# A nanobody against bacterial ribosomal protein uL24

The surface covered by this nanobody lay mostly on the β-strands of uL24, a protein of the bacterial large ribosomal subunit. It mixed charged and polar side chains with a few hydrophobic ones and extended onto neighbouring loops.

Target sequence: MYLKTGDKVIVTCGKDKNKQGKITEVLRSKDKVVVEGVNIIKKHIKPTNGNDGGIIEVEAPIHVSNVMLIDPKTNKRTRIGKELDKNGKKVRVTKKSNSKLD

Starting nanobody: QVQLVESGGGLVRTGGSLRLSCAASGSVSSINLRKWYRQAPGLQREWIATITPYDPIVYASSVEGRFTGSRENEETVYLYLNNLEPEDTAVYYCEVRVRRSGSHYWGQGTQVTVSS

Predicted starting complex, target first:
């Protein structure tokens, strides 16, 4: 199932289990997502023009198998299905409440 | 390599508005997406918005409806801050992600201060 930037998800396993947040970035080629407030790591940033560098804390990517979408209607975790809209274009819907995500 | 300069910060009263800009230079055509973050003293950086070339701009819940991003051109994006509250006081940062390598670059930030 395709997750998109802006989807609210819950982490289902690992050190961040049960944390929730919006997807801020999708890495499709790696089947990974970046989730607000999840998988915080320390990263060394080299000094460059305009940047002092140092150590910052940022969200690192996590694999999509470790998250589930939160249904915006029920606020519970859900799987994602697909339907056709009036123009015949596929749109994502939640399985729990059939809420349109697109 | 990409360099970023944020600007447009300043002091405003509660309810006021500002326009922040993020100007990129260097290998601008390699930019895949831009993010806005902010950091208040003593707190971790908070994601605010993600701007991709063609998709709708996505906002954090804390600012949705008040902040609006826009794409000026390949080099410059904006963030319009409306209905500002003291809790929006922070240094605002722009980050870019580069295609292929996935490297990211940050600007030095622009200070936004909201007074009561």
């Amino acid at each position: 199932m395709y997750l998109k930037t802006g989807d609210k998800v819950i982490v289902t396993c690992g050190k961040d289990k049960n944390k929730q947040g919006k997807i801020t970035e999708v890495l499709r080629s790696k089947d990974k997502v970046v989730v607000e407030g999840v998988n915080i790591i320390k990263k060394h940033i080299k000094p460059t023009n305009g940047n002092d560098g140092g150590i910052i804390e940022v969200e690192a990517p996590i694999h999509v198998s470790n998250v589930m979408l939160i249904d915006p209607k029920t606020n519970k975790r859900t799987r994602i299905g697909k339907e056709l809209d009036k123009n015949g274009k596929k749109v994502r819907v939640t399985k729990k409440s059939n809420s349109k995500l697109d | 390599q990409v360099q970023l300069v944020e600007s447009g910060g300043g002091l405003v009263r509660t309810g006021g508005s500002l326009r922040l800009s993020c100007a990129a230079s260097g290998s601008v055509s390699s930019i895949n997406l831009r993010k806005w973050y902010r950091q208040a003293p003593g707190l971790q950086r908070e994601w605010i918005a993600t701007i991709t070339p063609y998709d709708p701009i996505v906002y954090a819940s804390s600012v949705e409806g008040r902040f609006t991003g826009s794409r000026e051109n390949e080099e410059t994006v904006y963030l319009y801050l409306n209905n500002l509250e003291p809790e929006d006081t922070a240094v605002y940062y722009c980050e870019v992600r580069v295609r292929r390598s996935g490297s990211h670059y940050w600007g030095q930030g622009t200070q936004v201060t909201v007074s009561s």

Residues are numbered sequentially along each chain, not by an antibody scheme, and those of uL24 are labelled "target". All structures and changes in binding were computational predictions, unconfirmed by measurement. Each variant was made from, and compared with, the best design at that point, called the parent.

## Around target Glu25 and the CDR loops

Lys35→Gln changed a CDR1 residue that lay against target Thr24 and Glu25, with a hydrogen bond to the first and a salt bridge to the second. The variant was predicted to bind worse, and Lys35 stayed. No reliable pose emerged. Glutamine can form hydrogen bonds but is neutral, so the missing charge was a likely cause.

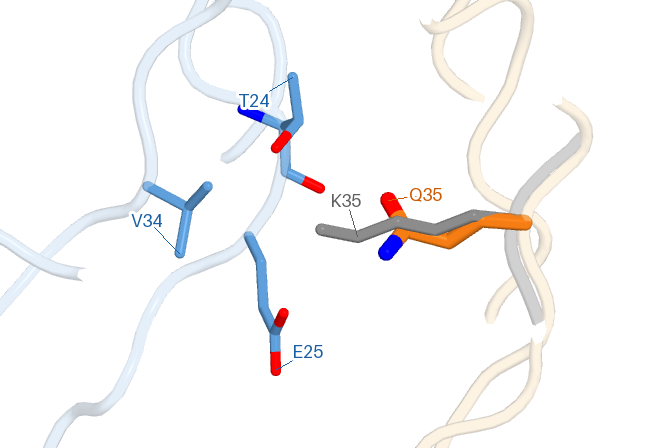
Lys35→Gln, laid onto the parent's pose, with the old side chain in gray, the new one in orange and target Thr24, Glu25 and Val34 in blue. These views use one predicted model apiece and draw its polar contacts as dashes; some don't hold up in repeat predictions, and the text doesn't count them.

Gly102→Leu added a side chain at a CDR3 position with no steady target contact. The modelled interface improved, and this became the parent. Leu102 only brushed target Leu27 and Lys43, while framework Arg45 gained packing on target Ile56. Leucine may have offered a little hydrophobic cover or restrained a flexible loop.

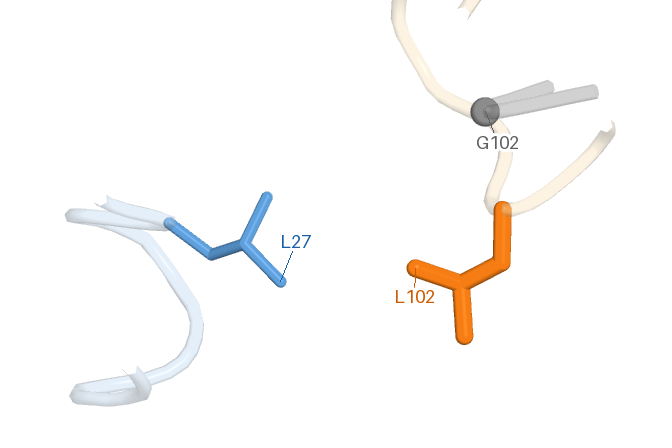
Gly102→Leu, shown with target Leu27.

Tyr59→Ser shortened a CDR2 residue whose backbone was hydrogen-bonded to target Lys22. This variant was expected to be a much weaker binder and was dropped. It could not be placed on the target with confidence. Serine has the same backbone groups, so the larger side chain may have helped hold that stretch in position.

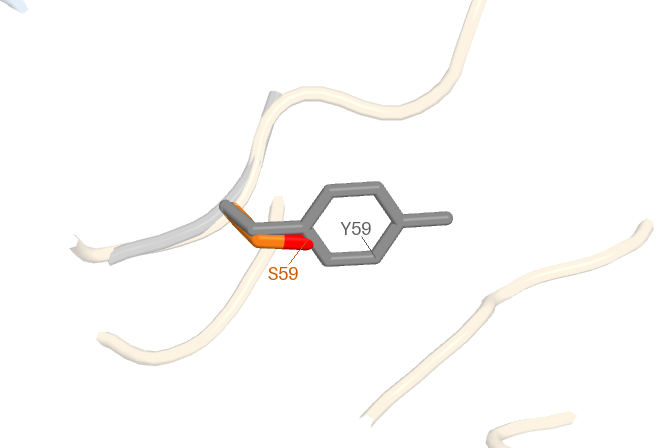
Tyr59→Ser, laid onto the parent's pose, with no target residue close enough to draw.

Arg97→Trp replaced a CDR3 residue that packed against target Glu25 and formed a salt bridge with it. Predicted binding was far worse, so the arginine remained. The model settled on no dependable pose, plausibly because a neutral, rigid ring could not replace a flexible positive partner for the glutamate.

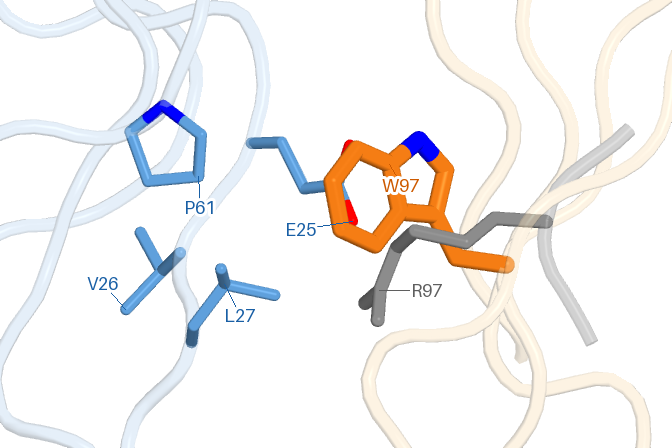
Arg97→Trp beside target Glu25, Val26, Leu27 and Pro61.

Arg99→Glu reversed the charge of a CDR3 residue that had no consistent contact with the target. The variant was predicted to bind better and was carried forward. Glu99 made no steady contact in this model either, and His104 lost its packing on target Lys43, so the contacts did not explain the gain. A negative charge may have suited this lysine-rich target better.

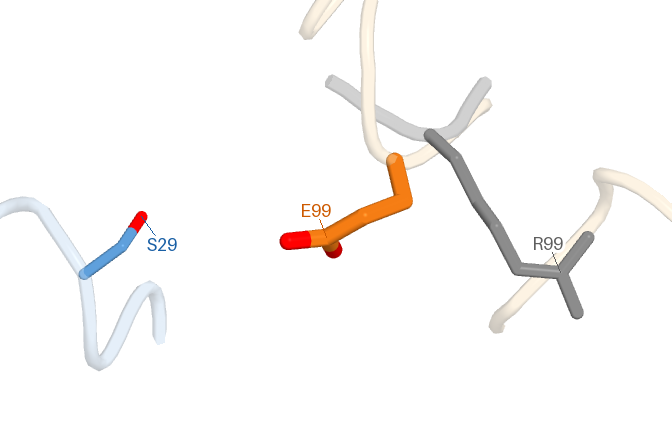
Arg99→Glu, shown with target Ser29.

## Beside target Thr5 and Thr24

Thr50→Gln lengthened a CDR2 residue that rested on target Thr5 and hydrogen-bonded to the backbone of target Thr24. The modelled interface deteriorated sharply, and Thr50 was kept. The variant's placement was uncertain. Glutamine's polar group probably reached too far to reproduce a bond made by a short side chain.

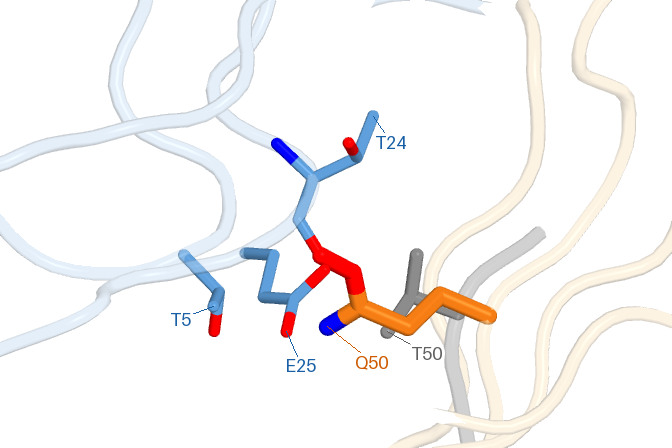
Thr50→Gln with target Thr5, Thr24 and Glu25.

Lys35→His put a ring in place of the lysine that bonded to target Thr24 and paired with target Glu25. A much weaker binder was expected, and the parent stood. His35 packed on and hydrogen-bonded to target Glu25, but the salt bridge and the target Thr24 contacts were gone. Trp47 also lost packing on target Lys22, and Arg97 on target Leu27, although Glu99 and His104 gained contacts. Histidine is mostly neutral, so this result, like the glutamine one, suggested a need for a long, positive side chain.

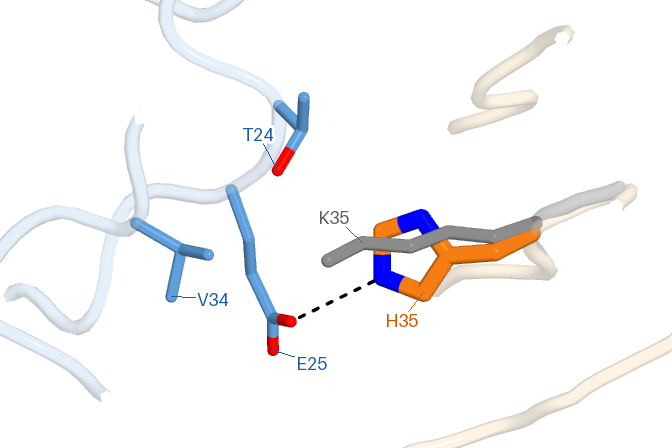
Lys35→His with target Thr24, Glu25 and Val34.

Thr50→Val kept the shape of the residue lying on target Thr5 but removed the hydroxyl available to the backbone of target Thr24. The variant was predicted to bind far worse and was set aside. It yielded no trustworthy pose. Since valine had the size without the polarity, and glutamine the polarity without the size, the site appeared to need both.

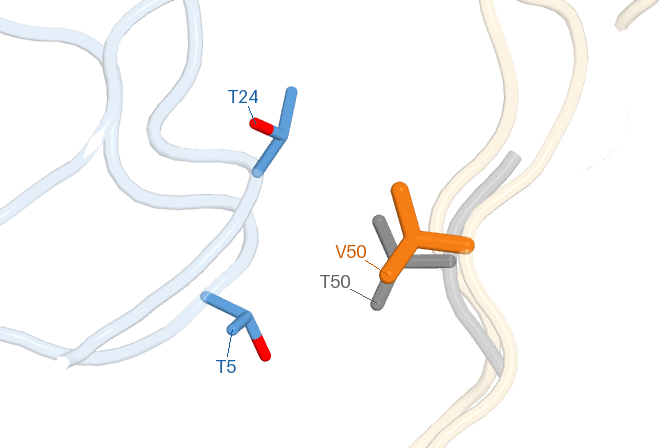
Thr50→Val next to target Thr5 and Thr24.

Val58→Phe enlarged a CDR2 residue nestled against target Thr5 and Gly6. The modelled interface deteriorated greatly, leaving the parent unchanged. No convincing arrangement of the complex was found. A glycine lets a partner come close to the backbone, and there may have been no room for a ring.

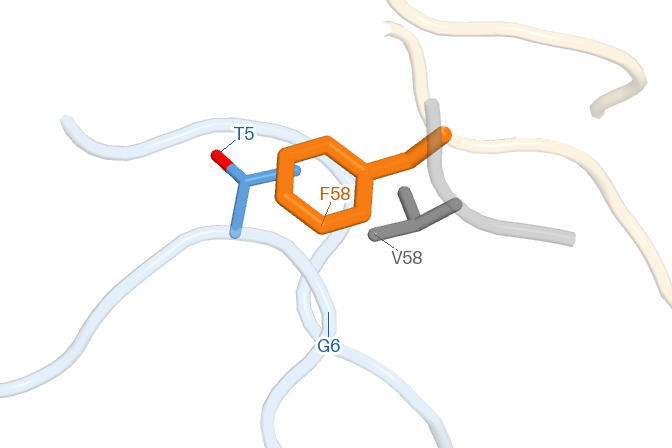
Val58→Phe against target Thr5 and Gly6.

## CDR2 and the edge near target Lys43

Pro53→Thr + Tyr59→Arg changed two CDR2 residues: the proline had no steady target contact, and the tyrosine made the backbone bond to target Lys22. The pair was expected to give a stronger binder, and both mutations entered the parent. Thr53 made no steady contact, and Arg59 preserved the backbone bond. Gln44 gained packing on target Glu57 and Arg97 on target Pro61, while Glu95 came near the like charge of target Glu25. Trp106 lost its bond to target Asn51, and Gln108 its packing on target Gly50. Neither mutation could be credited alone, but arginine's acceptance fitted the idea that position 59 needed a long side chain, not necessarily an aromatic one.

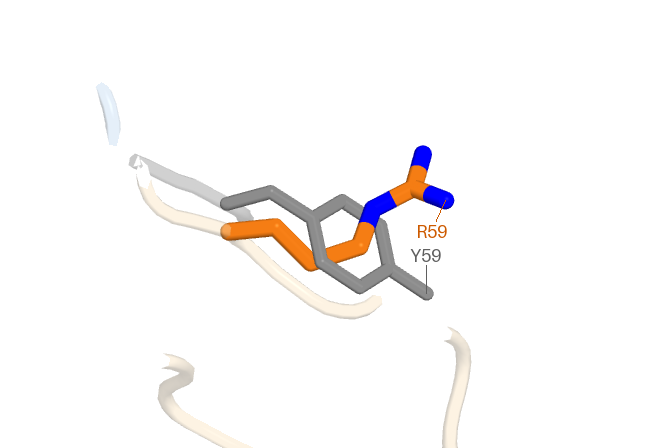
The Tyr59→Arg mutation, with no target residue near enough to draw.

Tyr54→Glu introduced a charge at a CDR2 position without steady target contacts. Predicted binding was about the same, and the mutation was not kept. Glu54 did not engage the target either, which probably explained the indifference.

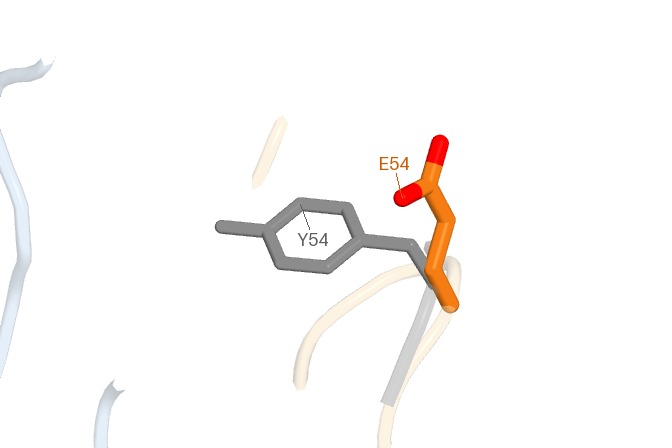
Tyr54→Glu, with no target residue within drawing range.

His104→Ser shrank a CDR3 residue that, in this parent, both packed on and hydrogen-bonded to target Lys43. The modelled interface improved, and the variant became the parent. Ser104 only grazed that lysine. Arg45 gained packing on target Val58, and Arg97 now lay near the like charge of target Lys43. The histidine's contacts were evidently dispensable, and the smaller residue may have let neighbouring parts settle closer.

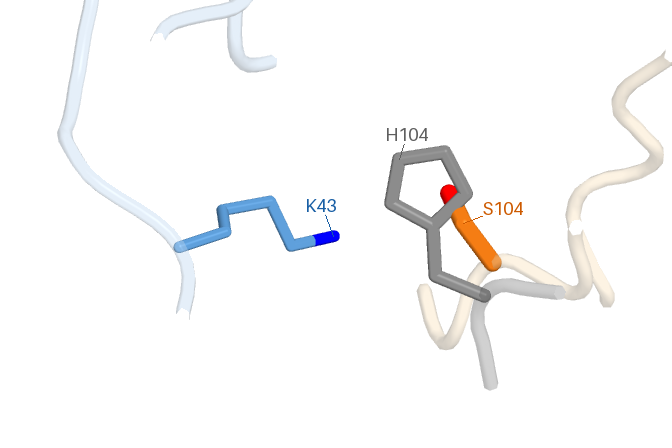
His104→Ser beside target Lys43.

Tyr54→Glu was then made in the new parent, where the tyrosine still had no steady hold on the target. The modelled interface was essentially unchanged in quality, so Tyr54 remained. Thr50 gained packing on target Thr5 and Gln108 on target Gly50, but Glu54 itself again stayed out of the interface.

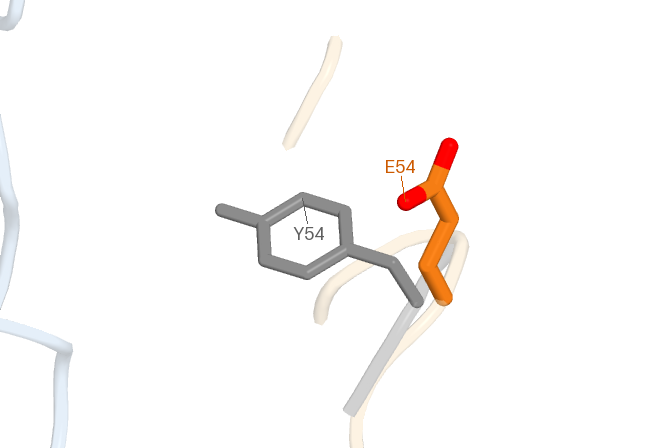
Tyr54→Glu in the updated parent, with no target residue close enough to show.

Val58→Leu added one carbon to the residue against target Thr5 and Gly6. The variant was predicted to bind worse and was discarded. Leu58 touched the same two residues, so the contacts alone gave no explanation. With the larger penalty for phenylalanine, however, the result suggested a snug site that tolerated extra bulk poorly.

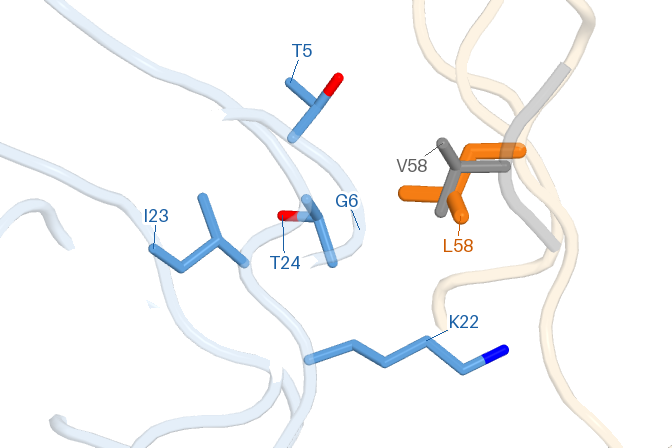
Val58→Leu with target Thr5, Gly6, Lys22, Ile23 and Thr24.

## CDR3 and the patch around target Leu27

Arg97→Val cut back a side chain that by now lay across target Glu25, Leu27 and Pro61, keeping its salt bridge to the glutamate while sitting near target Lys43. The modelled interface deteriorated severely, and Arg97 was retained. Val97 touched only target Glu25. Lys35 lost packing on that glutamate and Glu99 on target Leu27, though Gln44, Thr50 and Trp106 gained contacts. Any relief from like-charge repulsion was apparently outweighed by losing the arginine's reach and salt bridge.

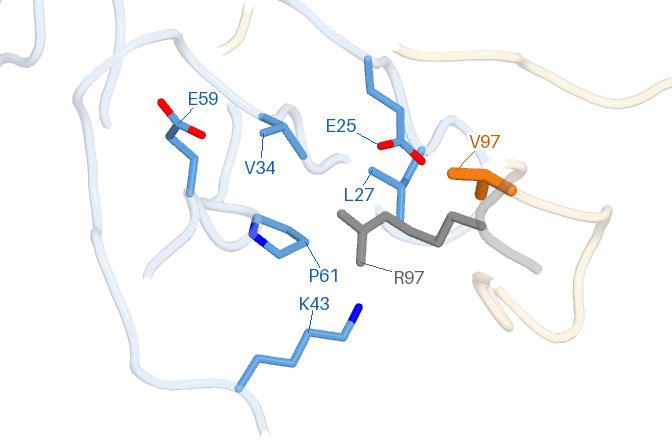
Arg97→Val among target Glu25, Leu27, Val34, Lys43, Glu59 and Pro61.

Leu102→Phe enlarged a residue in glancing contact with target Leu27, Lys30 and Lys32. The variant was expected to be a weaker binder, so leucine stayed. Phe102 packed more fully on target Leu27 and Lys30, and Tyr37 gained contact with target Val58. These additions did not account for the decline, although a rigid ring might have suited the loop less well than leucine.

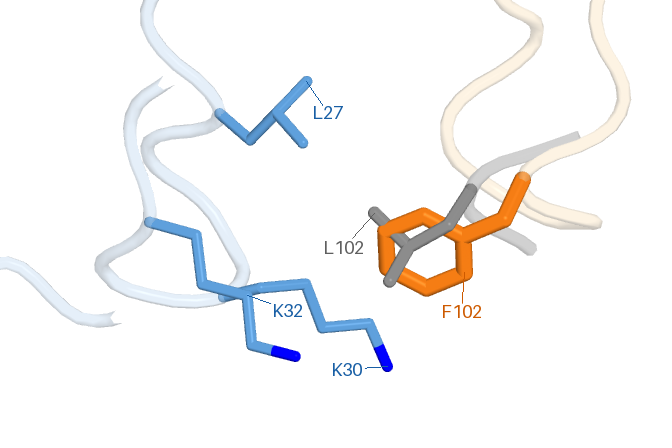
Leu102→Phe with target Leu27, Lys30 and Lys32.

Arg97→Tyr placed a polar aromatic residue where arginine paired with target Glu25 and covered target Leu27 and Pro61. It was predicted to bind far worse and was not adopted. Tyr97 packed only on target Leu27. Thr50 and Gln108 gained packing, but Glu99 lost its bonds to the backbone of target Arg28 and Ser29, and Arg100 its backbone bond to target Lys30. As with tryptophan and valine, the salt bridge was the likely missing piece, and it may also have positioned the rest of CDR3.

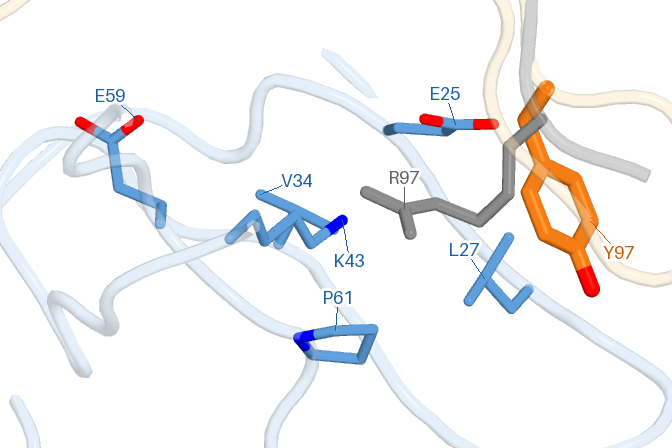
Arg97→Tyr among target Glu25, Leu27, Val34, Lys43, Glu59 and Pro61.

Glu99→Leu removed a carboxylate from a residue that, in this parent, packed on target Leu27 and hydrogen-bonded to target Ser29 and to the backbone of target Arg28 and Ser29. The modelled interface deteriorated, and Glu99 was kept. Leu99 found no steady contact, Arg97 lost target Pro61 and Arg100 lost its bond to target Lys30, despite gains at Thr50 and Trp106. Target residues 28 to 30 form a short helix, and a carboxylate can accept hydrogen bonds from exposed backbone NH groups at a helix's start. That may be why glutamate outdid both leucine and arginine.

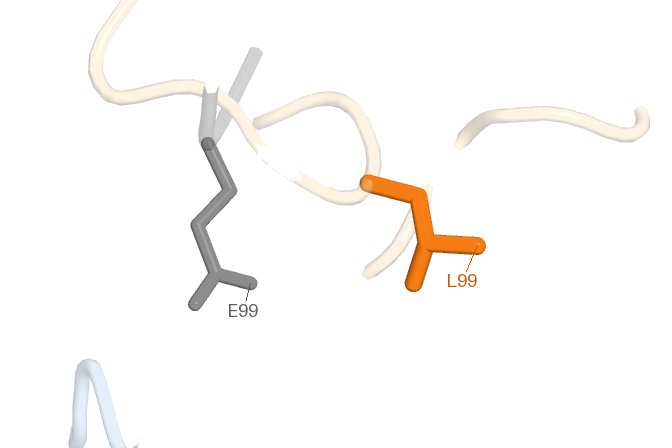
Glu99→Leu, with the parent laid onto the variant's pose and no target residue close enough to draw.

## The interface as a whole

The best design carried Pro53→Thr + Tyr59→Arg + Arg99→Glu + Gly102→Leu + His104→Ser. It had a confidently modelled interface and was predicted to bind far better than the starting nanobody.

Final nanobody: QVQLVESGGGLVRTGGSLRLSCAASGSVSSINLRKWYRQAPGLQREWIATITTYDPIVRASSVEGRFTGSRENEETVYLYLNNLEPEDTAVYYCEVRVERSLSSYWGQGTQVTVSS

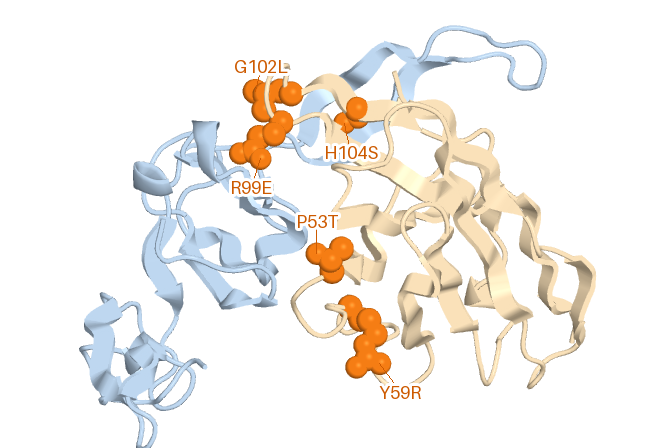
The final complex, with the target in pale blue, the nanobody in pale orange and the side chains that differ from the start as orange spheres.

The predictions favored an interface centred on the target strand from Lys22 to Glu25. It called for long, positive side chains at binder positions 35 and 97 to pair with target Glu25, a short hydroxyl residue at 50 for the backbone of target Thr24, and a compact valine at 58 against target Thr5 and Gly6. Position 59 accepted tyrosine or, alongside Thr53, arginine.

In CDR3, the models preferred glutamate at 99 by the short target helix, leucine at 102 and a small serine at 104, while position 54 in CDR2 made little difference. Framework Trp47 and Glu64 met target Lys22, and Arg45 and Trp106 covered target Ile56 and Val58, though none of these was mutated. The changes to avoid, by these predictions, were neutral residues at 35 or 97, a longer or nonpolar residue at 50, added bulk at 58, serine at 59, loss of the carboxylate at 99 and phenylalanine at 102.